Student: What is the target, and where does the binder sit?

Tutor: It is a DUF3347 domain-containing protein from Leptospira ryugenii. The binder, a nanobody, is modelled against a patch of strands and loops that mixes hydrophobic and acidic side chains.

Student: Here is the target sequence: MVERLFLENEKVHELLLKDPTKAHLTTIKQILNEASKSENSNFKIWAEQSSQFFLENPKGEDDLYQKLSDFSLKLLELKKISQYQGKYNKFYCPMVDKYWVSQDTVVRNPYAEDMRDCGELLTE

And the starting nanobody: QVQLQESGGGLVQAGGSLRLSCAVSGITVSTNNMYWYRQAPGKQRELVAIILKSGRAGYADSAKGRFTISRDNTKNTVYLQMDNLKPEDTAVYYCNALLGEVEYWGQGTQVTVSS

Here is the predicted structure of the unmutated complex.
């Protein structure tokens, strides 16, 4: 479940970099629905909180990017809750004021089409 | 120890120019992104300009065409050249860097633009 969420989040990230019109949240939402039925109360609570970002369809590009930014921070919380050992890095760009996570160590900003190299690696 | 120290602020008439400096120690300006922010009285701190470690610059809309961020790697110093200054540019200007999750800020330099 945890690894699937990180992998699907990276797929959305890659689509935003290459073809934003094909980026979609369907698989992420499906996994969150499965997690909300978990017998583990920490995962259930986490999934319920995270699903709130996606209750409504995004109201444009900036709203989508803000929801994905918020979800990236929730993924890092899930990593701690589950003690998942996958290597993921936290990034932030002050120009867009948004966060993302990636296995990559190179900055590739999914939110700044004109400045893909804007970002700070915040975690080790 | 990372330290940032701004200088070059002052009082200037509208239409005038100032050049701000940020002396940096503890990190290398050519291998880190560097930022200029400003904060006017009663307002939130806002990004003005960014210079990436690659040397590429970016600007907030309010600064485009009037401000230029640059650096001198031999002096480990970042600059903000501000031209055609307007009263709404009046603020305390801050140099900033991020190292991991730690934010480093200078003490700021006051820029006051009179009409």
């Amino acid at each position: 479940m945890v690894e699937r969420l990180f992998l699907e989040n990276e797929k959305v990230h890659e689509l935003l970099l290459k073809d934003p019109t094909k980026a979609h949240l369907t698989t992420i939402k499906q996994i969150l629905n499965e997690a909300s039925k978990s017998e583990n109360s920490n995962f259930k609570i986490w999934a319920e909180q995270s699903s709130q970002f996606f209750l409504e369809n995004p109201k444009g590009e900036d709203d989508l990017y803000q929801k994905l930014s918020d979800f990236s921070l929730k993924l890092l919380e899930l990593k701690k809750i589950s003690q998942y050992q996958g290597k993921y890095n936290k990034f932030y760009c002050p120009m867009v004021d948004k966060y993302w996570v990636s296995q990559d160590t190179v900055v590739r900003n999914p939110y700044a089409e004109d400045m893909r190299d804007c970002g700070e690696l915040l975690t080790e | 120890q990372v330290q940032l120290q701004e200088s070059g602020g002052g009082l200037v008439q509208a239409g005038g120019s100032l050049r701000l400096s940020c002396a940096v120690s503890g990190i290398t300006v050519s291998t880190n992104n560097m930022y200029w922010y400003r904060q006017a009285p009663g307002k939130q701190r806002e990004l003005v300009a960014i210079i990436l470690k690659s040397g590429r610059a970016g600007y907030a809309d309010s600064a485009k065409g009037r401000f230029t961020i640059s650096r001198d790697n031999t002096k480990n110093t970042v600059y903000l050249q501000m031209d055609n200054l307007k009263p709404e540019d009046t603020a305390v200007y801050y140099c900033n860097a991020l190292l991991g999750e730690v934010e480093y800020w200078g003490q700021g330099t006051q820029v006051t633009v009179s009409s």

Tutor: Numbering runs sequentially along each chain, without an antibody scheme. All structures and binding outcomes here are computer predictions, not measurements. Each round edits the parent sequence, meaning the best design so far.

Student: Round one pairs G58A in CDR2 with G100A in CDR3. Gly58 grazes the target's Met95 and Met115, and Gly100 its Leu121 and Leu122. Any binding penalty?

Tutor: Yes, a large predicted penalty, with no reliable placement on the target. Either glycine may provide needed room or flexibility.

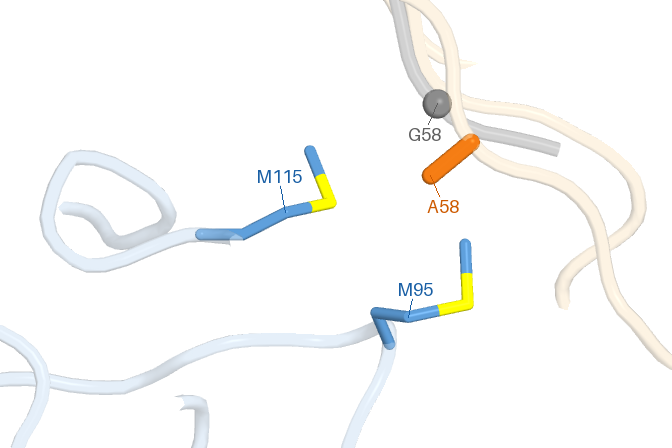
G58A near Met95 and Met115, with the old side chain gray, the new one orange and target residues blue. Only one of the repeated predictions is pictured each time, with dashes for its possible hydrogen bonds; the text counts only contacts that most of the models share.

Student: In CDR1, Asn33 hydrogen-bonds to the target's Gly119 backbone and to Glu120, which it also rests against. What happens to binding with N33S?

Tutor: It likely goes down, and the binder's position becomes uncertain. Serine may be too short to make the same bonds.

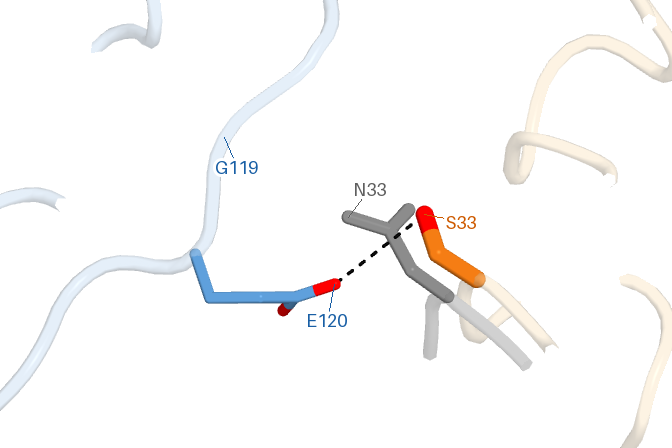
N33S near target Gly119 and Glu120.

Student: Leu98 in CDR3 lies against target Glu120. If L98N were the only difference, would binding remain the same?

Tutor: No, it is predicted to fall sharply, with no clear docking. A smaller, polar side chain probably covers this surface poorly.

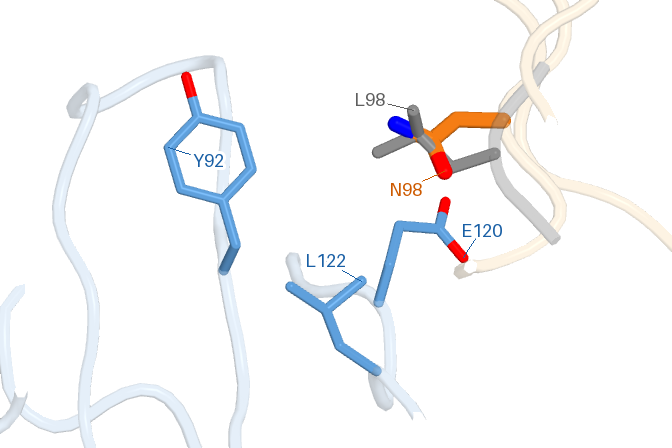
L98N beside target Tyr92, Glu120 and Leu122.

Student: Next come N33K, Y35F and Y59L. Asn33 bonds to target Gly119 and Glu120. Tyr35, in CDR1, contacts target Pro94 and hydrogen-bonds to Glu120, while Tyr59, in CDR2, brushes target Met95. How does the interaction change?

Tutor: The modelled interaction is greatly diminished, and its geometry is unresolved. Disrupted hydrogen bonding to Glu120 is plausible, though no edit is isolated.

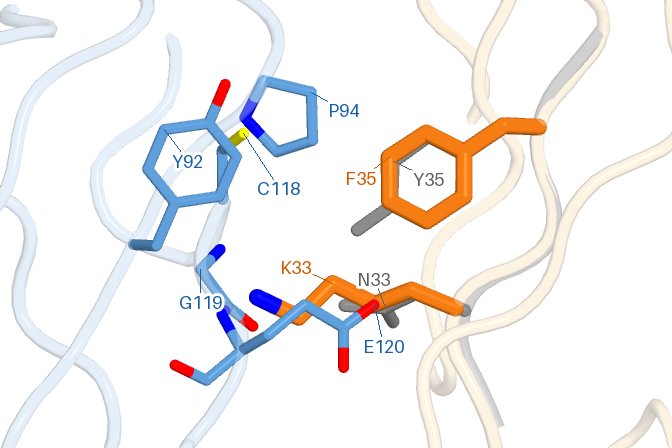
N33K and Y35F overlaid on the parent's pose, near target Pro94 and Glu120.

Student: Arg56 in CDR2 meets the target through a salt bridge to Asp117, a bond to the Asp114 backbone and contact with Met115. Gly100 skims target Leu121 and Leu122. Following R56L and G100E, how does the binder compare?

Tutor: It is expected to bind far worse, with no dependable arrangement. Removing a positive charge and adding a negative one may suit this acidic site badly.

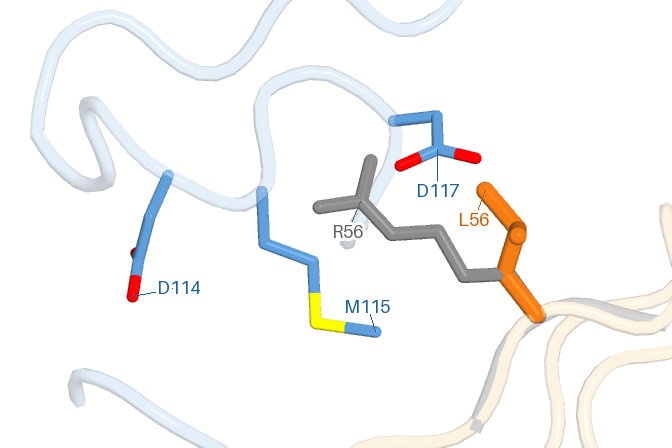
R56L overlaid on the parent's pose, near target Asp114, Met115 and Asp117.

Student: Leu52 in CDR2 nestles against target Met115, Asp117 and Cys118, while Gly58 grazes the target's methionines. Would L52I with G58I make a poorer binder?

Tutor: Yes, a much poorer one in the prediction, lacking a settled position. Isoleucine branches near the backbone and might crowd either spot.

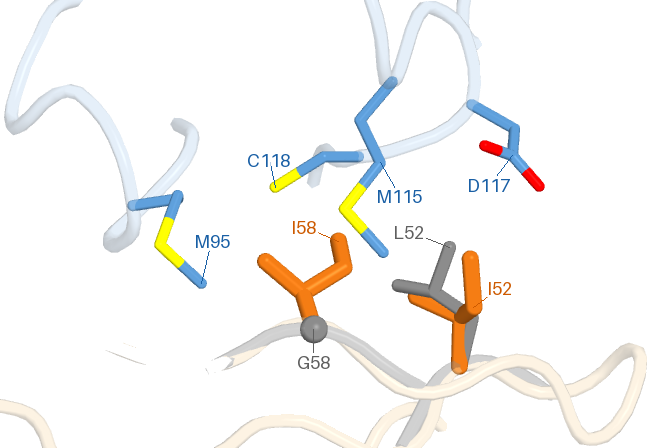
L52I and G58I overlaid on the parent's pose, near target Met95, Met115 and Cys118.

Student: Now L98W and G100N, where leucine meets target Glu120 and glycine skims target Leu121 and Leu122. Any penalty?

Tutor: None; it's a predicted bonus, and both enter the parent sequence. Trp98 spans target Glu120 and Leu122, while Asn100 makes no lasting contact. Binder Glu101 gains contact with target Leu121 and a bond to Thr123, although Asn33 loses its bond to target Gly119 and Arg56 its salt bridge. The broad ring may cover the strand better, but the credit belongs to the pair.

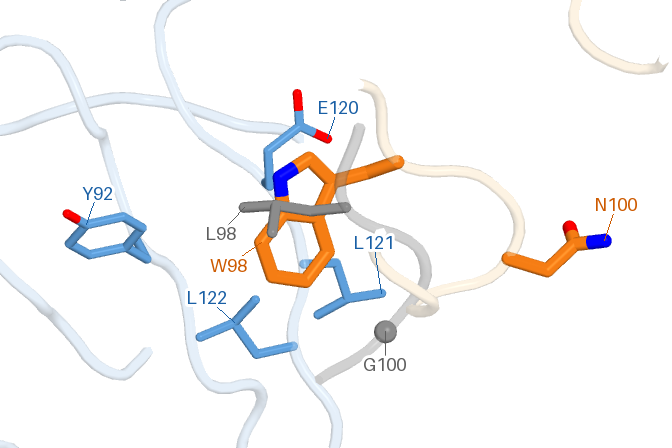
L98W and G100N beside target Tyr92, Glu120, Leu121 and Leu122.

Student: Binder Asn33 still hydrogen-bonds to target Glu120. What happens to binding with N33L?

Tutor: It likely drops steeply, and no convincing complex emerges. Leucine is similar in size but cannot hydrogen-bond, suggesting that polarity matters here.

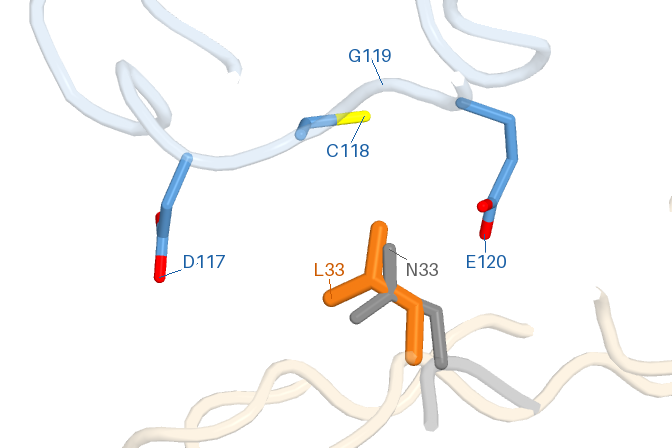
N33L near target Gly119 and Glu120.

Student: Binder Tyr35 leans on target Pro94 and Glu120, bonding to the latter. With Y35E alone, would binding stay the same?

Tutor: No, computed binding decreases greatly, leaving the placement doubtful. Glutamate gives up the ring and probably repels Glu120.

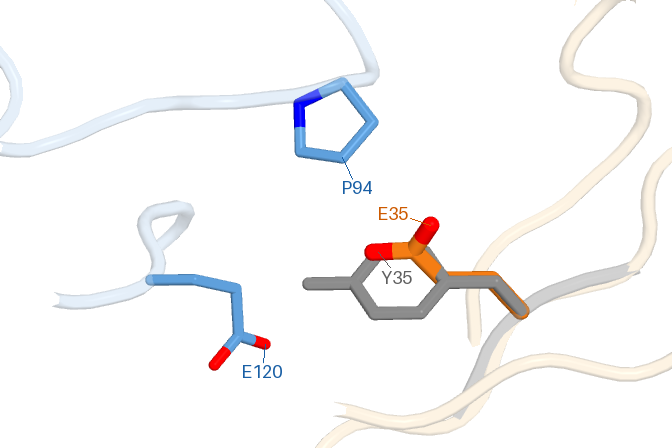
Y35E overlaid on the parent's pose, near target Pro94 and Glu120.

Student: This round combines Y35R, I50V and G58S. Tyr35 has those same contacts, Ile50 in CDR2 touches target Met95, and Gly58 grazes target Met95 and Met115. How is the interaction altered?

Tutor: It is predicted to be much diminished, with no trustworthy docking. Arginine's charge may not compensate for the lost ring, though the other edits could also be responsible.

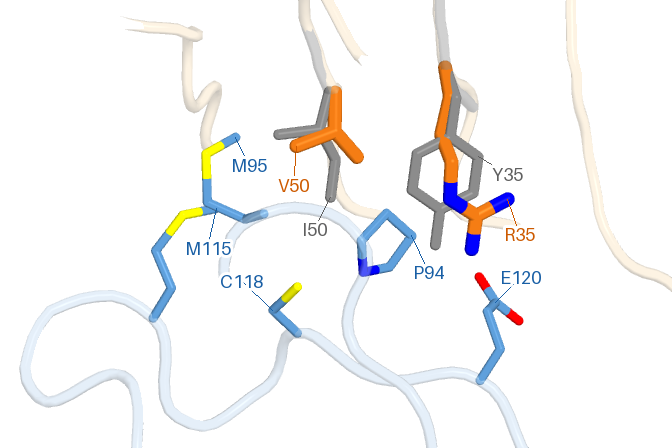
Y35R and I50V overlaid on the parent's pose, near target Pro94, Met95 and Glu120.

Student: Glu101 in CDR3 lies along target Leu121 and Leu122 and hydrogen-bonds to Thr123. Following E101S, how does the binder compare?

Tutor: It is expected to bind better, so the edit is kept. Ser101 bonds to the target's Leu121 backbone and fits against Leu122 and Thr123. A short, neutral side chain probably lets the loop approach the strand, and it removes negative charge near an acidic surface.

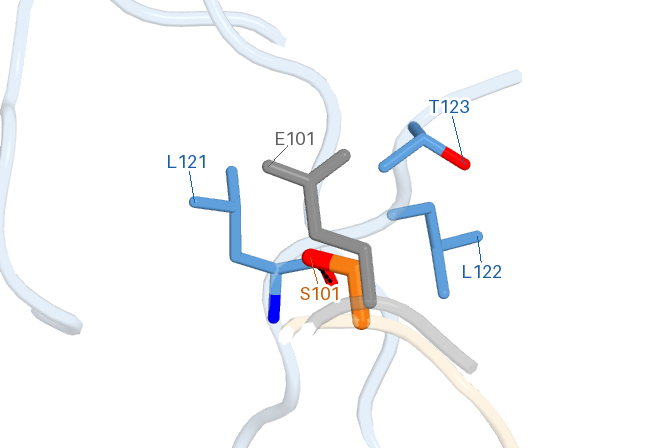
E101S beside target Leu121, Leu122 and Thr123.

Student: Suppose N33H, Y35I and W98K are present. All the replaced residues contact target Glu120, with Tyr35 also reaching target Pro94, and Trp98 target Leu122. Is this a poorer binder?

Tutor: Yes, far poorer by prediction, with no well-defined complex. Replacing so much around Glu120 probably costs both bonding and packing.

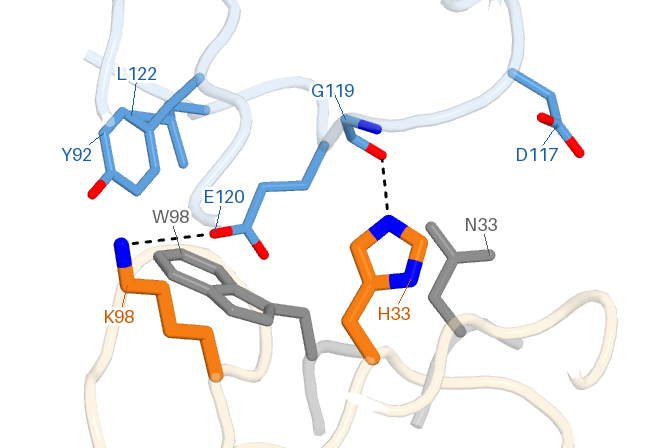
N33H and W98K near target Tyr92, Glu120 and Leu122.

Student: Next are I50T, A57T and E103Q. Ile50 touches target Met95, Ala57 in CDR2 brushes target Met115, and Glu103 in CDR3 has no regular partner. Any penalty?

Tutor: None; predicted binding improves, and all three carry forward. Thr50 and Thr57 keep the earlier contacts, and Gln103 remains unengaged. Elsewhere, Arg56 gains contact with target Met115, Trp98 reaches target Tyr92, and Ser101 bonds to the target's Thr123 backbone. Less negative charge might help, but the edited residues' own contacts don't explain the gain.

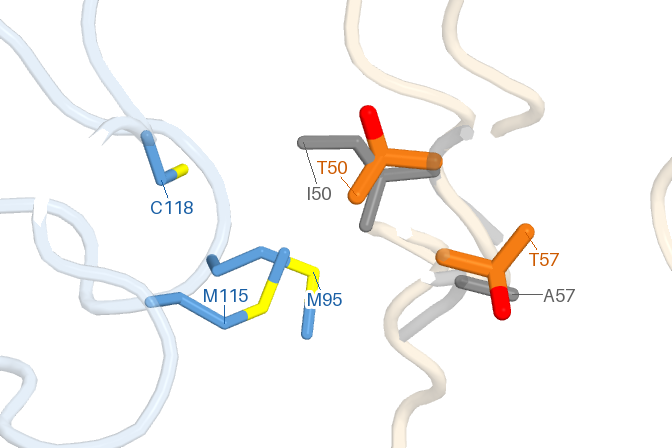
I50T and A57T near target Met95, Met115 and Cys118.

Student: Binder Asn33 again bonds to both the target's Gly119 backbone and Glu120. What happens to binding with N33Y?

Tutor: It likely falls a long way, and the binder cannot be placed with certainty. Tyrosine seems too bulky for this polar niche.

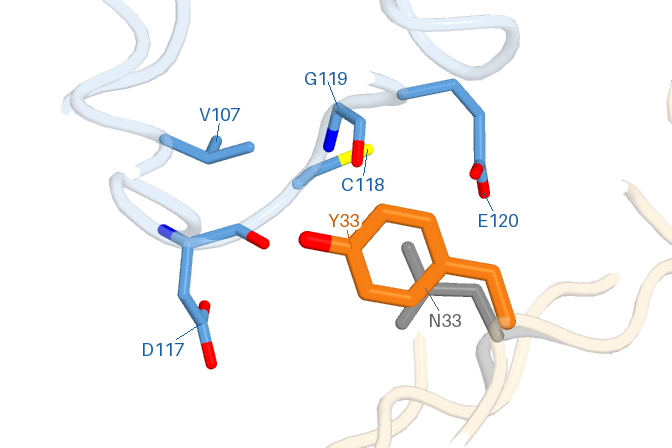
N33Y overlaid on the parent's pose, near target Gly119 and Glu120.

Student: Arg56 contacts target Met115 and forms a salt bridge with Asp117, while Ser101 bonds to target Leu121 and Thr123. With R56Q and S101R, would binding remain the same?

Tutor: No, it is predicted to decrease. Gln56 bonds to the target's Asp114 backbone. Arg101 bonds to target Asn89 and the Leu122 backbone, lying along Leu121 and Leu122. These contacts apparently don't repay the lost salt bridge and serine bonds. Asn33 also lets go of target Gly119, and Trp98 of target Tyr92.

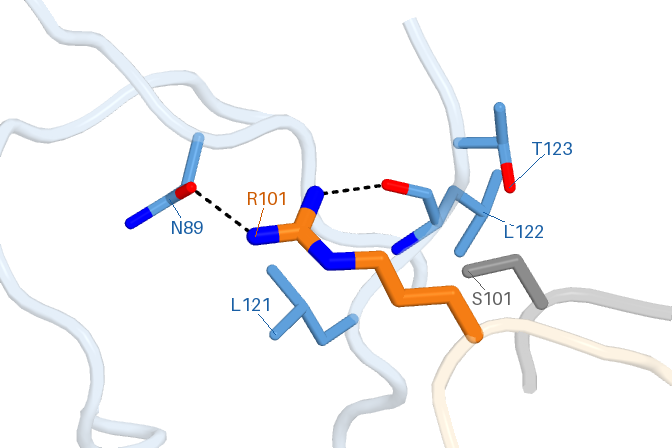
S101R beside target Asn89, Leu121, Leu122 and Thr123.

Student: Binder Trp98 covers target Tyr92, Glu120 and Leu122. How does W98E alter the interaction?

Tutor: The computed interaction is greatly diminished, with no credible fit. Glutamate probably sacrifices that coverage while repelling Glu120.

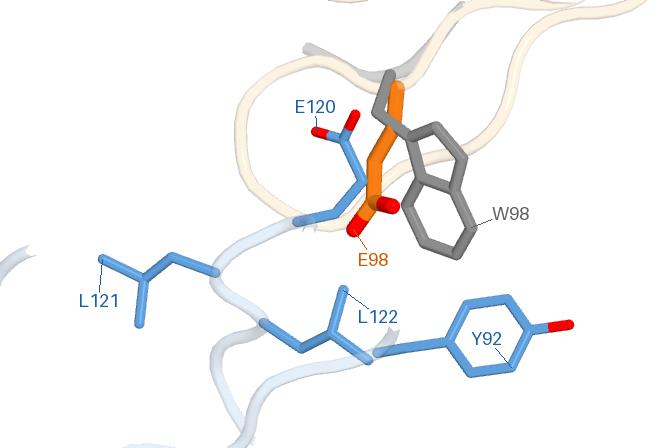
W98E overlaid on the parent's pose, near target Tyr92, Glu120 and Leu122.

Student: Trp98 has those same partners, and Leu52 rests on target Met115, Asp117 and Cys118. Following L52A and W98Y, how does the binder compare?

Tutor: It is expected to bind far worse. Ala52 only grazes Met115 and Asp117, while Tyr98 keeps target Glu120 and Leu122 but misses Tyr92. Arg56 trades its salt bridge for a bond to the target's Asp114 backbone. Thinner packing at either edited position is the likely cause.

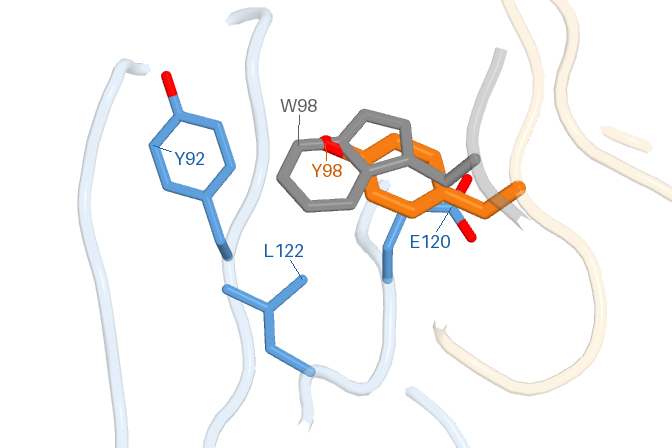
W98Y beside target Tyr92, Glu120 and Leu122.

Student: Which design is best overall?

Tutor: The one carrying I50T, A57T, L98W, G100N, E101S and E103Q. It has a confidently modelled interface and is predicted to bind far better than the start.

Its sequence is: QVQLQESGGGLVQAGGSLRLSCAVSGITVSTNNMYWYRQAPGKQRELVATILKSGRTGYADSAKGRFTISRDNTKNTVYLQMDNLKPEDTAVYYCNAWLNSVQYWGQGTQVTVSS

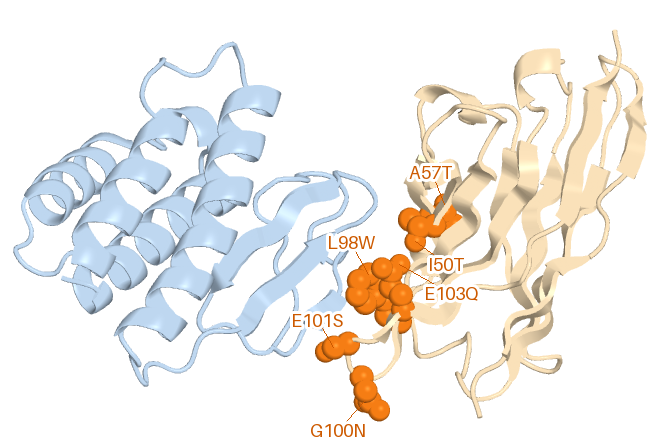
The final complex, with the target pale blue, the binder pale orange and side chains that differ from the start as orange spheres.

Student: So what does this target want from a binder?

Tutor: The predictions favor surrounding target Glu120 with neutral hydrogen-bonding partners: a compact Asn33 and an aromatic Tyr35. Beside them, they favor a broad Trp98 that also reaches target Tyr92 and Leu122.

Over the target's loops, framework Leu47 covers Pro94 and Met95, and binder position 50 meets Met95 with either isoleucine or threonine. The binder's hydrophobic Leu52 and positive Arg56 lie against target Met115, while Arg56 and the binder's Ser54 engage target Asp117. A small, polar Ser101 suits the target backbone at Leu121 and Thr123.

The predictions disfavor replacing binder Asn33, putting an acid at 35 or 98, or making 98 small and polar. Variants changing binder Leu52, Arg56 or Gly58 also fare worse, but always alongside other edits, so those cautions are less certain.